# Nanobody design against Enhancer of rudimentary homolog

Target, Enhancer of rudimentary homolog: MSHTILLVQPTKRPEGRTYADYESVNECMEGICKMYEEHLKRMDHISPSITYGISQLFDFIDDLADLSCLVYRADIQTYQPYDKDWIKEKIYVLLCWQAQQARK

Starting nanobody, numbered sequentially along the chain: QVKLQESGGGLVQPGGSLRLSCASSVPISSFDGMGWYRQAPGKQRELVAGIISKGRTVYADSVKGRFTISRDDAKNTVFLQMNSLTTEDTAVYYCNALLLVPYRREVYWGQGTQVTVSS

Structure prediction before any mutation:
Amino acid sequence: MSHTILLVQPTKRPEGRTYADYESVNECMEGICKMYEEHLKRMDHISPSITYGISQLFDFIDDLADLSCLVYRADIQTYQPYDKDWIKEKIYVLLCWQAQQARK
Amino acid sequence: QVKLQESGGGLVQPGGSLRLSCASSVPISSFDGMGWYRQAPGKQRELVAGIISKGRTVYADSVKGRFTISRDDAKNTVFLQMNSLTTEDTAVYYCNALLLVPYRREVYWGQGTQVTVSS
């Protein structure tokens, strides 16, 4: 498990910067998906469940002024920074894994 | 019934190139994403590249700049162009497809094609 710090800047205003920490990369990616789902809920109160396409989620990420992760690497005892492109890769993997599990 | 069939694998020397194809039995426009994973002996299956609707792509860091994923909706086929291959690229390559619909999330896998990079 790799402790992961998520850094979010929703707009160009730096006072809106925030961060959260997670016990793993997967939990961090789930947190990003949940952030988008809450965004959708504020826009649509009718649907009993949230559905979205991967392209819409990635557009949401691209519209954030900044989004990045710091992931702890135990082998070198430091945090490695990762950008939006890496985050999108890990979210794709997470969504695929979740789809595999939901078949059950 | 969704079926994915990979082709194009084989034996290639280091520095060489291969092009993998993944043919779908249904229109690929119906999927939210398609991608390539690979699994080397004794390792976990890992993402190589993904392509989603409207042509947006993702790549593993280890293949950026060397591999290109693309799609041809008219042929119901996704491609992986692999250039500058090294022995570390040796693996079984699997095509997959992701469907995210209300109340149902599905992933479909091909049977895999072997890529071996060896001198």
């Amino acid at each position: 498990m790799s402790h992961t710090i998520l850094l979010v800047q929703p707009t160009k205003r730096p006072e809106g910067r925030t961060y959260a920490d997670y016990e793993s990369v997967n939990e961090c990616m789930e947190g990003i998906c949940k952030m988008y789902e809450e965004h959708l809920k504020r826009m649509d109160h009718i649907s009993p469940s949230i559905t979205y396409g991967i392209s819409q989620l990635f557009d949401f990420i691209d519209d954030l002024a900044d989004l990045s992760c710091l992931v702890y690497r135990a082998d070198i005892q430091t945090y490695q920074p990762y950008d939006k492109d890496w985050i999108k890769e890990k979210i794709y993997v997470l969504l695929c894994w979740q789809a595999q599990q939901a078949r059950k | 019934q969704v079926k994915l069939q990979e082709s194009g694998g084989g034996l290639v020397q280091p520095g060489g190139s291969l092009r993998l194809s993944c043919a779908s039995s249904v229109p690929i426009s119906s999927f939210d994403g398609m991608g390539w994973y690979r699994q080397a002996p004794g390792k976990q299956r890992e993402l190589v590249a993904g392509i989603i609707s409207k042509g947006r792509t993702v790549y593993a860091d280890s293949v950026k700049g060397r591999f290109t994923i693309s799609r041809d909706d008219a042929k119901n086929t996704v491609f992986l162009q692999m250039n500058s291959l090294t022995t570390e690229d040796t693996a079984v390559y699997y095509c997959n497809a992701l469907l995210l619909v209300p109340y149902r999330r599905e992933v479909y896998w091909g049977q895999g094609t072997q890529v071996t990079v060896s001198s």

All structures and binding effects described here are predicted by computation, and none is a laboratory measurement.

## CDR1 and CDR2 at target Y92 and the I54–F58 surface

With G35W in the nanobody's CDR1, predicted affinity falls sharply. G35 only grazes target Y92, and the tryptophan mutant yields no reliable model of the complex. The likely reason is that there is too little room here for a large ring.

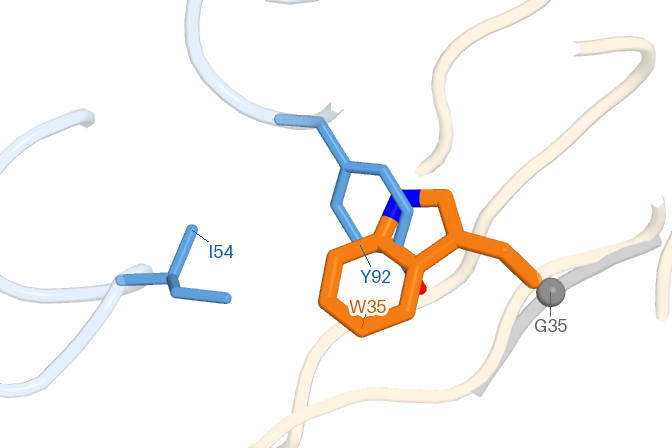
G35W overlaid on the earlier design's pose near target I54 and Y92, with the old side chain in gray, the new one in orange and target residues in blue. Here and below, any dashes link polar atoms that lie close in one sampled model; a bond that most other predictions lack is treated as absent in the text.

The CDR2 mutant I52T is predicted to bind better and becomes the running best. Isoleucine lies against target I54, S55, F58 and Y92. Threonine gives up Y92 but keeps I54 and F58, and it hydrogen-bonds to S55. Binder D32 also comes to rest on target I54, while binder K54 meets S55 and bonds to it through the backbone. A small branched side chain with a hydroxyl seems to suit this partly polar surface.

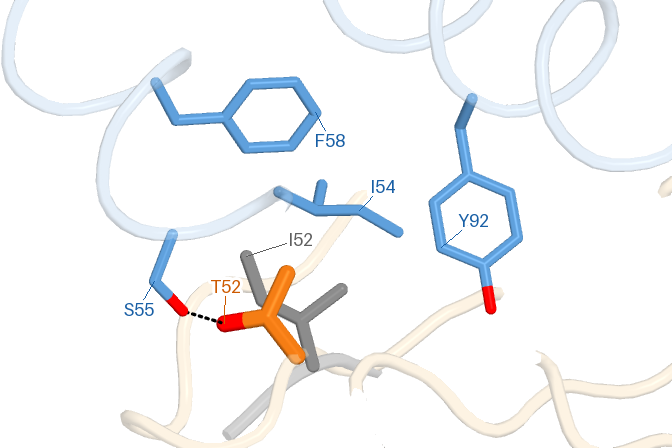
I52T with target I54, S55, F58 and Y92.

Predicted binding is stronger again with R56S in CDR2, which is carried forward. The arginine leans on target F58 and forms salt bridges with D59 and D62, but it also sits near the positive K88. Serine retains only a faint contact with F58. Relief from repulsion, or from holding a long flexible chain in place, may outweigh the lost salt bridges.

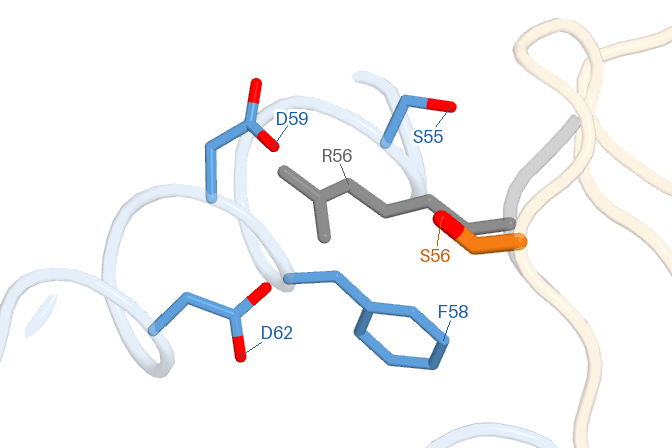
R56S with target S55, F58, D59 and D62.

Combining T52S and S56A gives a poorer predicted binder than the running best. Serine at 52 has the hydrogen bond to target S55 but loses F58, and binder D32 slips off target I54. Alanine at 56 brushes F58 just as serine does. The missing threonine methyl is a plausible cause, although the two mutations are not separated.

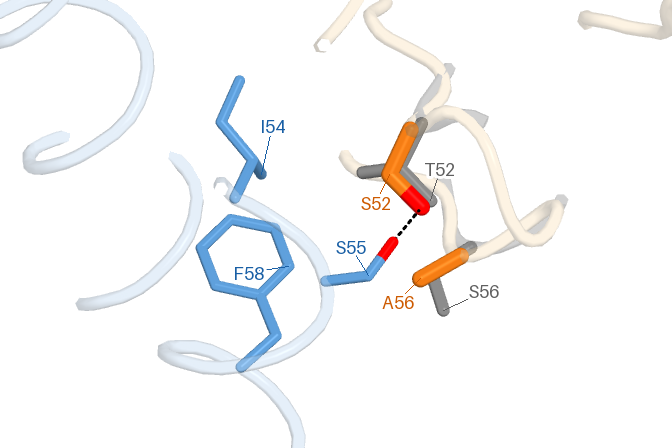
T52S and S56A with target I54, S55 and F58.

G50D, also in CDR2, is predicted to bind far worse. The glycine makes only marginal contact with target Y92, and with aspartate no dependable binding arrangement emerges. A carboxylate here would probably be both crowded and cut off from water.

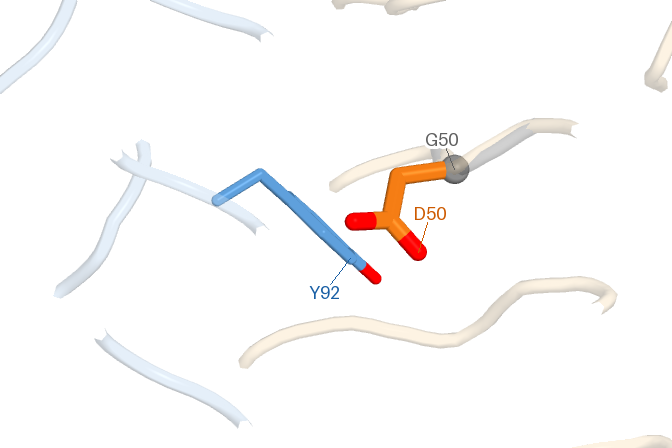
G50D overlaid on the earlier design's pose beside target Y92.

## The CDR3 edge and the target's 85–103 helical stretch

V101L in CDR3 leaves predicted affinity essentially unchanged and is not kept. Valine just reaches target T51, and leucine makes no consistent contact with the target. This side chain appears to contribute little at the rim.

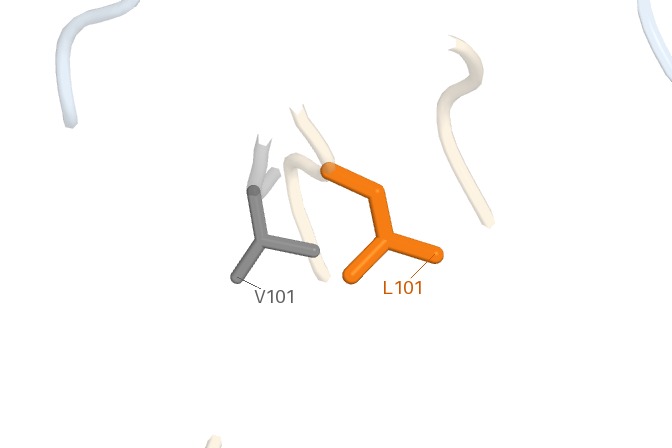
V101L, with no target residue near enough to be drawn.

Predicted binding is much weaker with G35Y. The light contact between glycine and target Y92 gives way to a complex that cannot be placed with confidence. Tyrosine's hydroxyl offers no advantage over tryptophan, which points to bulk as the problem.

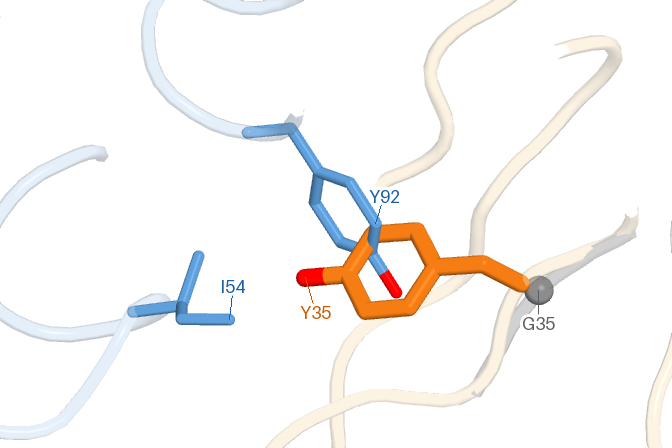
G35Y overlaid on the earlier design's pose near target I54 and Y92.

The CDR2 mutation V58D makes a far poorer predicted binder. In the running best, valine nestles among target F58, K88, E89 and Y92, while the mutant has no trustworthy docked model. Aspartate might pair with K88, but it would also put a charge against two aromatic rings and near the negative E89. That seems a poor trade for a nonpolar contact.

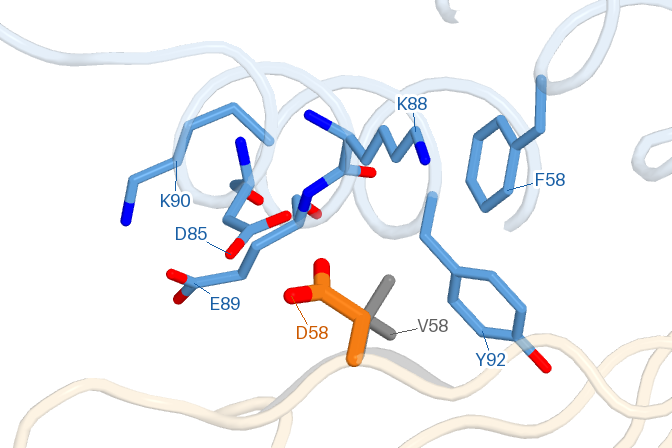
V58D overlaid on the earlier design's pose among target F58, D85, K88, E89, K90 and Y92.

With L98W and L100F together in CDR3, predicted binding is about the same, so the running best stays. L98 touches target Y92 and C96, and tryptophan adds I54, L95 and a hydrogen bond to Y92. Position 100 shifts from target I54 to L95, Q98 and A99, and binder R105 gains A102. However, binder D32 loses I54, and framework residues Y37 and W109 both leave target C96. The larger rings seem to exchange one set of contacts for another.

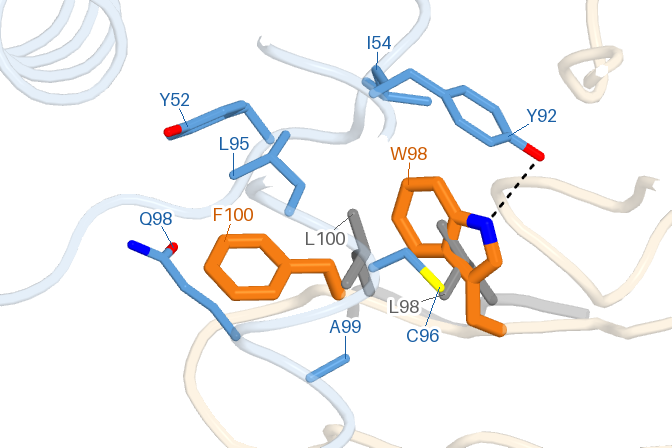
L98W and L100F with target Y52, I54, Y92, L95, C96, Q98 and A99.

## Around target S55, the adjoining loop and Y92

Predicted affinity drops steeply with T52N. Threonine sits on target I54 and F58 and bonds to S55, whereas asparagine gives no convincing complex. Polarity alone is evidently not enough, and the longer amide may fit this hydrophobic patch less well than threonine's methyl and hydroxyl.

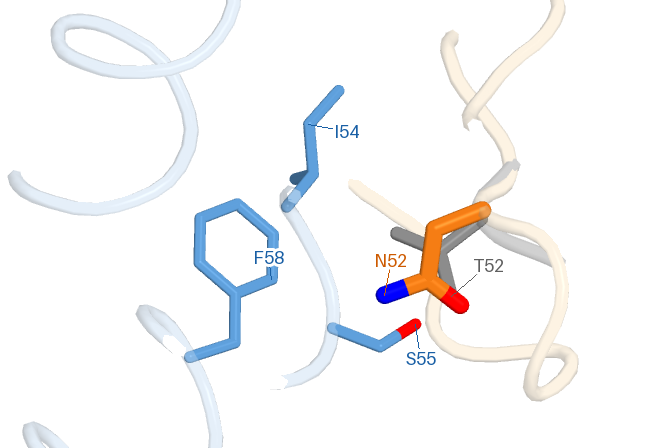
T52N overlaid on the earlier design's pose beside target I54, S55 and F58.

The mutant carrying S53N in CDR2 and L100P in CDR3 is a better predicted binder, and both mutations enter the running best. Asparagine turns a slight contact with target S55 into a hydrogen bond. Proline abandons leucine's contact with target I54 and only skims T51 and Y52.

Nearby, binder D32 bonds to the backbone of target I54. Binder Y103 bonds to the backbone of P48 and pairs backbone to backbone with I50. Binder L98, P102 and R105 lose their contacts with target Y92, T51 and A99, respectively. Proline may reshape CDR3 to favor the new bonds, but neither mutation can be credited alone.

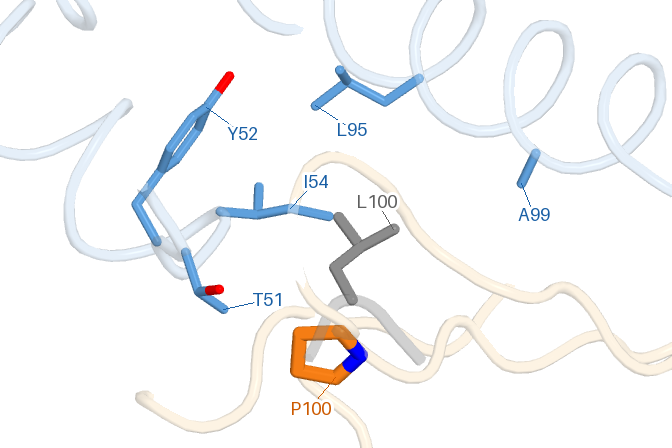
L100P with target T51, Y52, I54, L95 and A99.

G35M is predicted to bind much worse. As with the aromatic replacements, glycine's slight touch on target Y92 is followed by no reliable complex. Even a flexible, unbranched chain appears too large for this position.

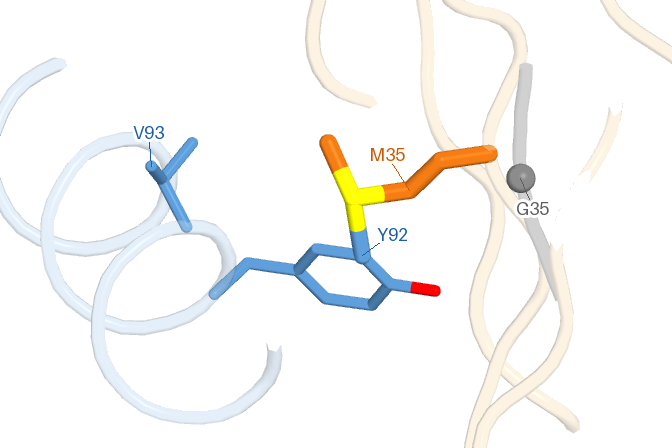
G35M with target Y92 and V93.

Pairing G33W in CDR1 with Y59N in CDR2 makes predicted binding far weaker. Tryptophan presses on target I54 and Y92, which glycine scarcely reaches, while position 59 stays in faint contact with E89. Binder Y103 gains a backbone hydrogen bond to target T51. However, binder M34 loses its backbone bond to Y92, binder T52 loses I54, and binder V58 loses F58. The ring may wedge the surfaces apart, though an effect of Y59N cannot be excluded.

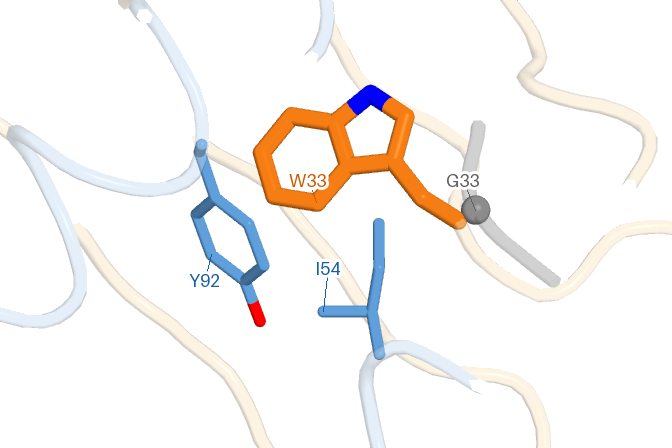
G33W with target I54 and Y92.

Predicted affinity barely moves with K54E in CDR2 and P100D in CDR3, and neither is retained. Glutamate rests on target S55 as lysine does, but brings a negative charge near D59. Aspartate, like proline, only skirts the target loop, here at T51, Y52 and G53. Binder Y103 loses its bonds to P48 and I50, and binder R105 leaves target I54. The contacts do not explain why these changes cost so little.

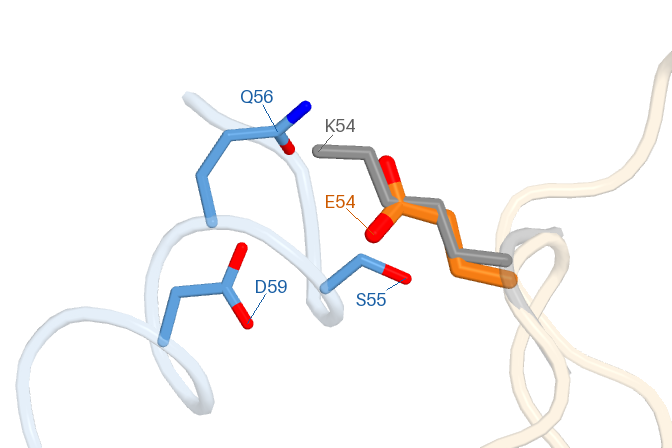
K54E with target S55, Q56 and D59.

The reversion T52I is predicted to bind worse. In the running best, threonine contacts target I54, S55 and F58. Isoleucine swaps F58 for Y92, and binder N53 loses its hydrogen bond to S55. This supports the earlier preference for threonine and suggests that its compact shape also helps its neighbor reach the target.

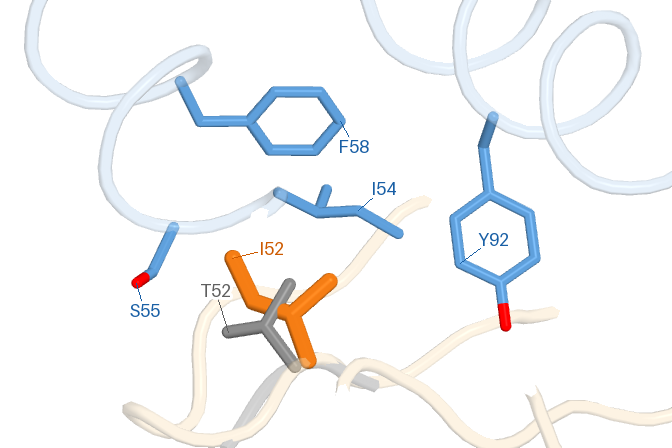
T52I with target I54, S55, F58 and Y92.

## CDR3 and CDR1 along the target's helix and loop

V107H in CDR3 causes a large fall in predicted affinity. Valine fits against target A99, Q100 and R103, and the histidine mutant has no confidently modelled complex. A bigger, more polar ring probably cannot sit as closely against this helix.

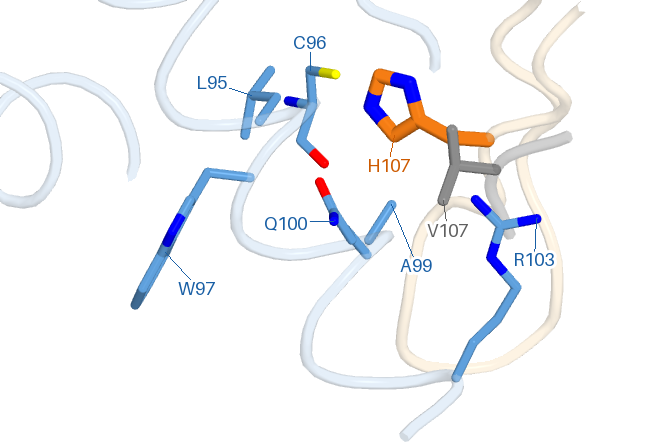
V107H with target L95, C96, W97, A99, Q100 and R103.

Next door, E106Q makes no real difference to predicted binding and is set aside. Both side chains have only a glancing contact with target A99, so the charge seems unimportant. Binder Y103 again loses its bonds to P48 and I50 without a clear penalty, suggesting that they are dispensable.

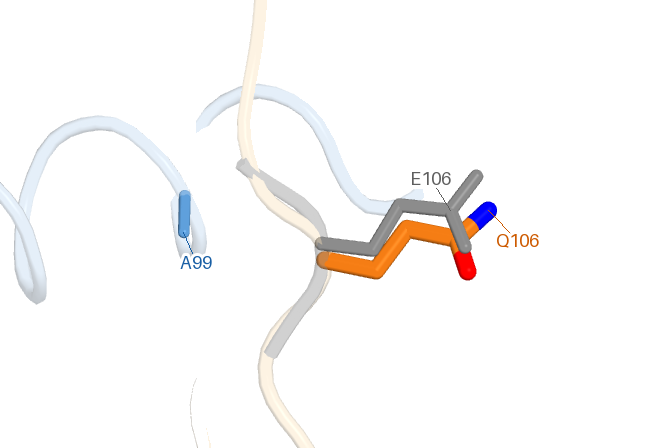
E106Q with target A99.

Predicted affinity rises with D32Q in CDR1 plus Y103G in CDR3, making this mutant the running best. Glutamine keeps aspartate's contacts with target G53 and I54, but hydrogen-bonds to the backbone of Y52 instead of I54. Glycine gives up tyrosine's contacts with target P48, S49 and I50 and forms a backbone bond to T51. Binder R105 loses contact with I54. Glutamine's reach and glycine's flexibility may both help the nanobody follow the target loop, but their contributions are not isolated.

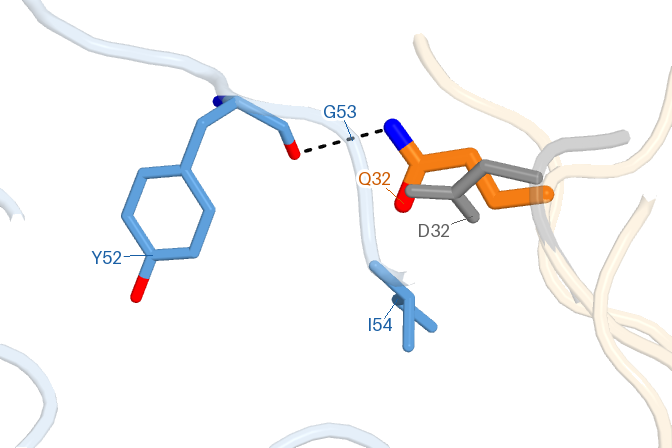
D32Q with target Y52, G53 and I54.

G33R in CDR1 together with R104I in CDR3 gives a much poorer predicted binder. Beforehand, G33 lightly touches target Y92 and R104 makes a backbone hydrogen bond to T51. The mutant yields no reliable complex. Crowding at 33 would agree with the G33W result, but both mutants contain a second change, and isoleucine could also disturb CDR3.

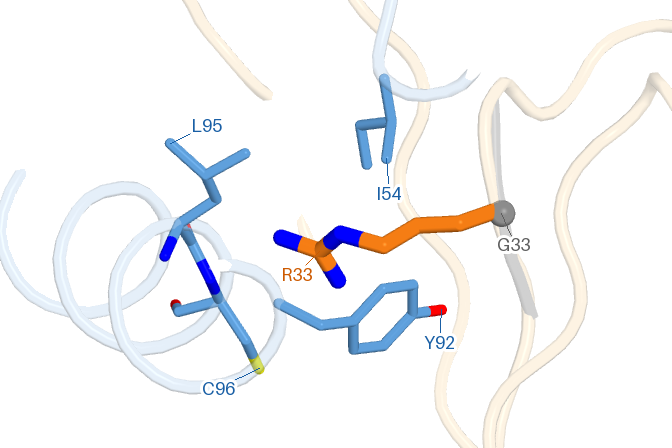
G33R overlaid on the earlier design's pose near target I54, Y92, L95 and C96.

## What the target favors

The best design overall carries D32Q, I52T, S53N, R56S, L100P and Y103G. It has a confidently modelled interface and is predicted to bind far better than the starting nanobody.

Final sequence: QVKLQESGGGLVQPGGSLRLSCASSVPISSFQGMGWYRQAPGKQRELVAGITNKGSTVYADSVKGRFTISRDDAKNTVFLQMNSLTTEDTAVYYCNALLPVPGRREVYWGQGTQVTVSS

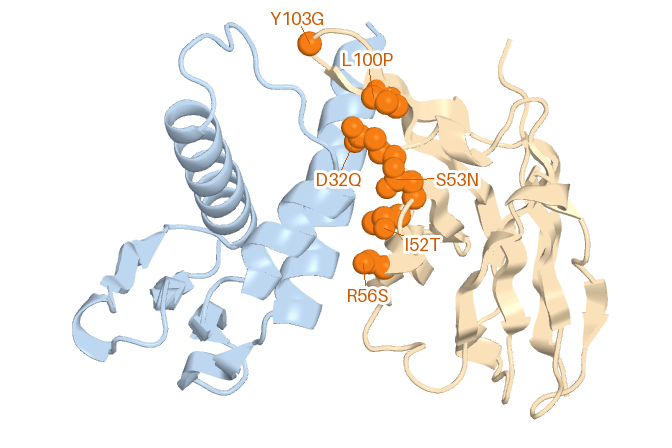
The whole final complex, with the target in pale blue, the binder in pale orange and side chains that differ from the start as orange spheres.

The predictions favor a close fit over the target's helices. Binder V58 covers target F58, K88, E89 and Y92, and V107 covers A99, Q100 and R103. Both positions appear to need a compact nonpolar side chain. Around them, binder L47 lies on target Y92 and V93, and M34 bonds to Y92 through its backbone. Binder Y37, L98 and W109 meet target C96, with W109 also bonding to Q100. Of these surrounding positions, only 98 is varied.

Near target I54, S55 and F58, threonine is the preferred residue among those tried at binder position 52, and serine is favored over arginine at 56. Binder N53 supplies a hydrogen bond to S55. The target's T51–Y52 loop is held by hydrogen bonds from binder Q32, G103, R104 and R105, each involving backbone atoms. The predictions support N53 with P100, and Q32 with G103, only as pairs. Binder positions 101 and 106 tolerate conservative changes.

The predictions favor keeping glycine at binder positions 35 and 50 and, less certainly, at 33, since a faint contact with target Y92 does not imply spare room. They argue against aspartate at 58, histidine at 107 and asparagine at 52, and against adding bulk or salt bridges simply to make more contacts.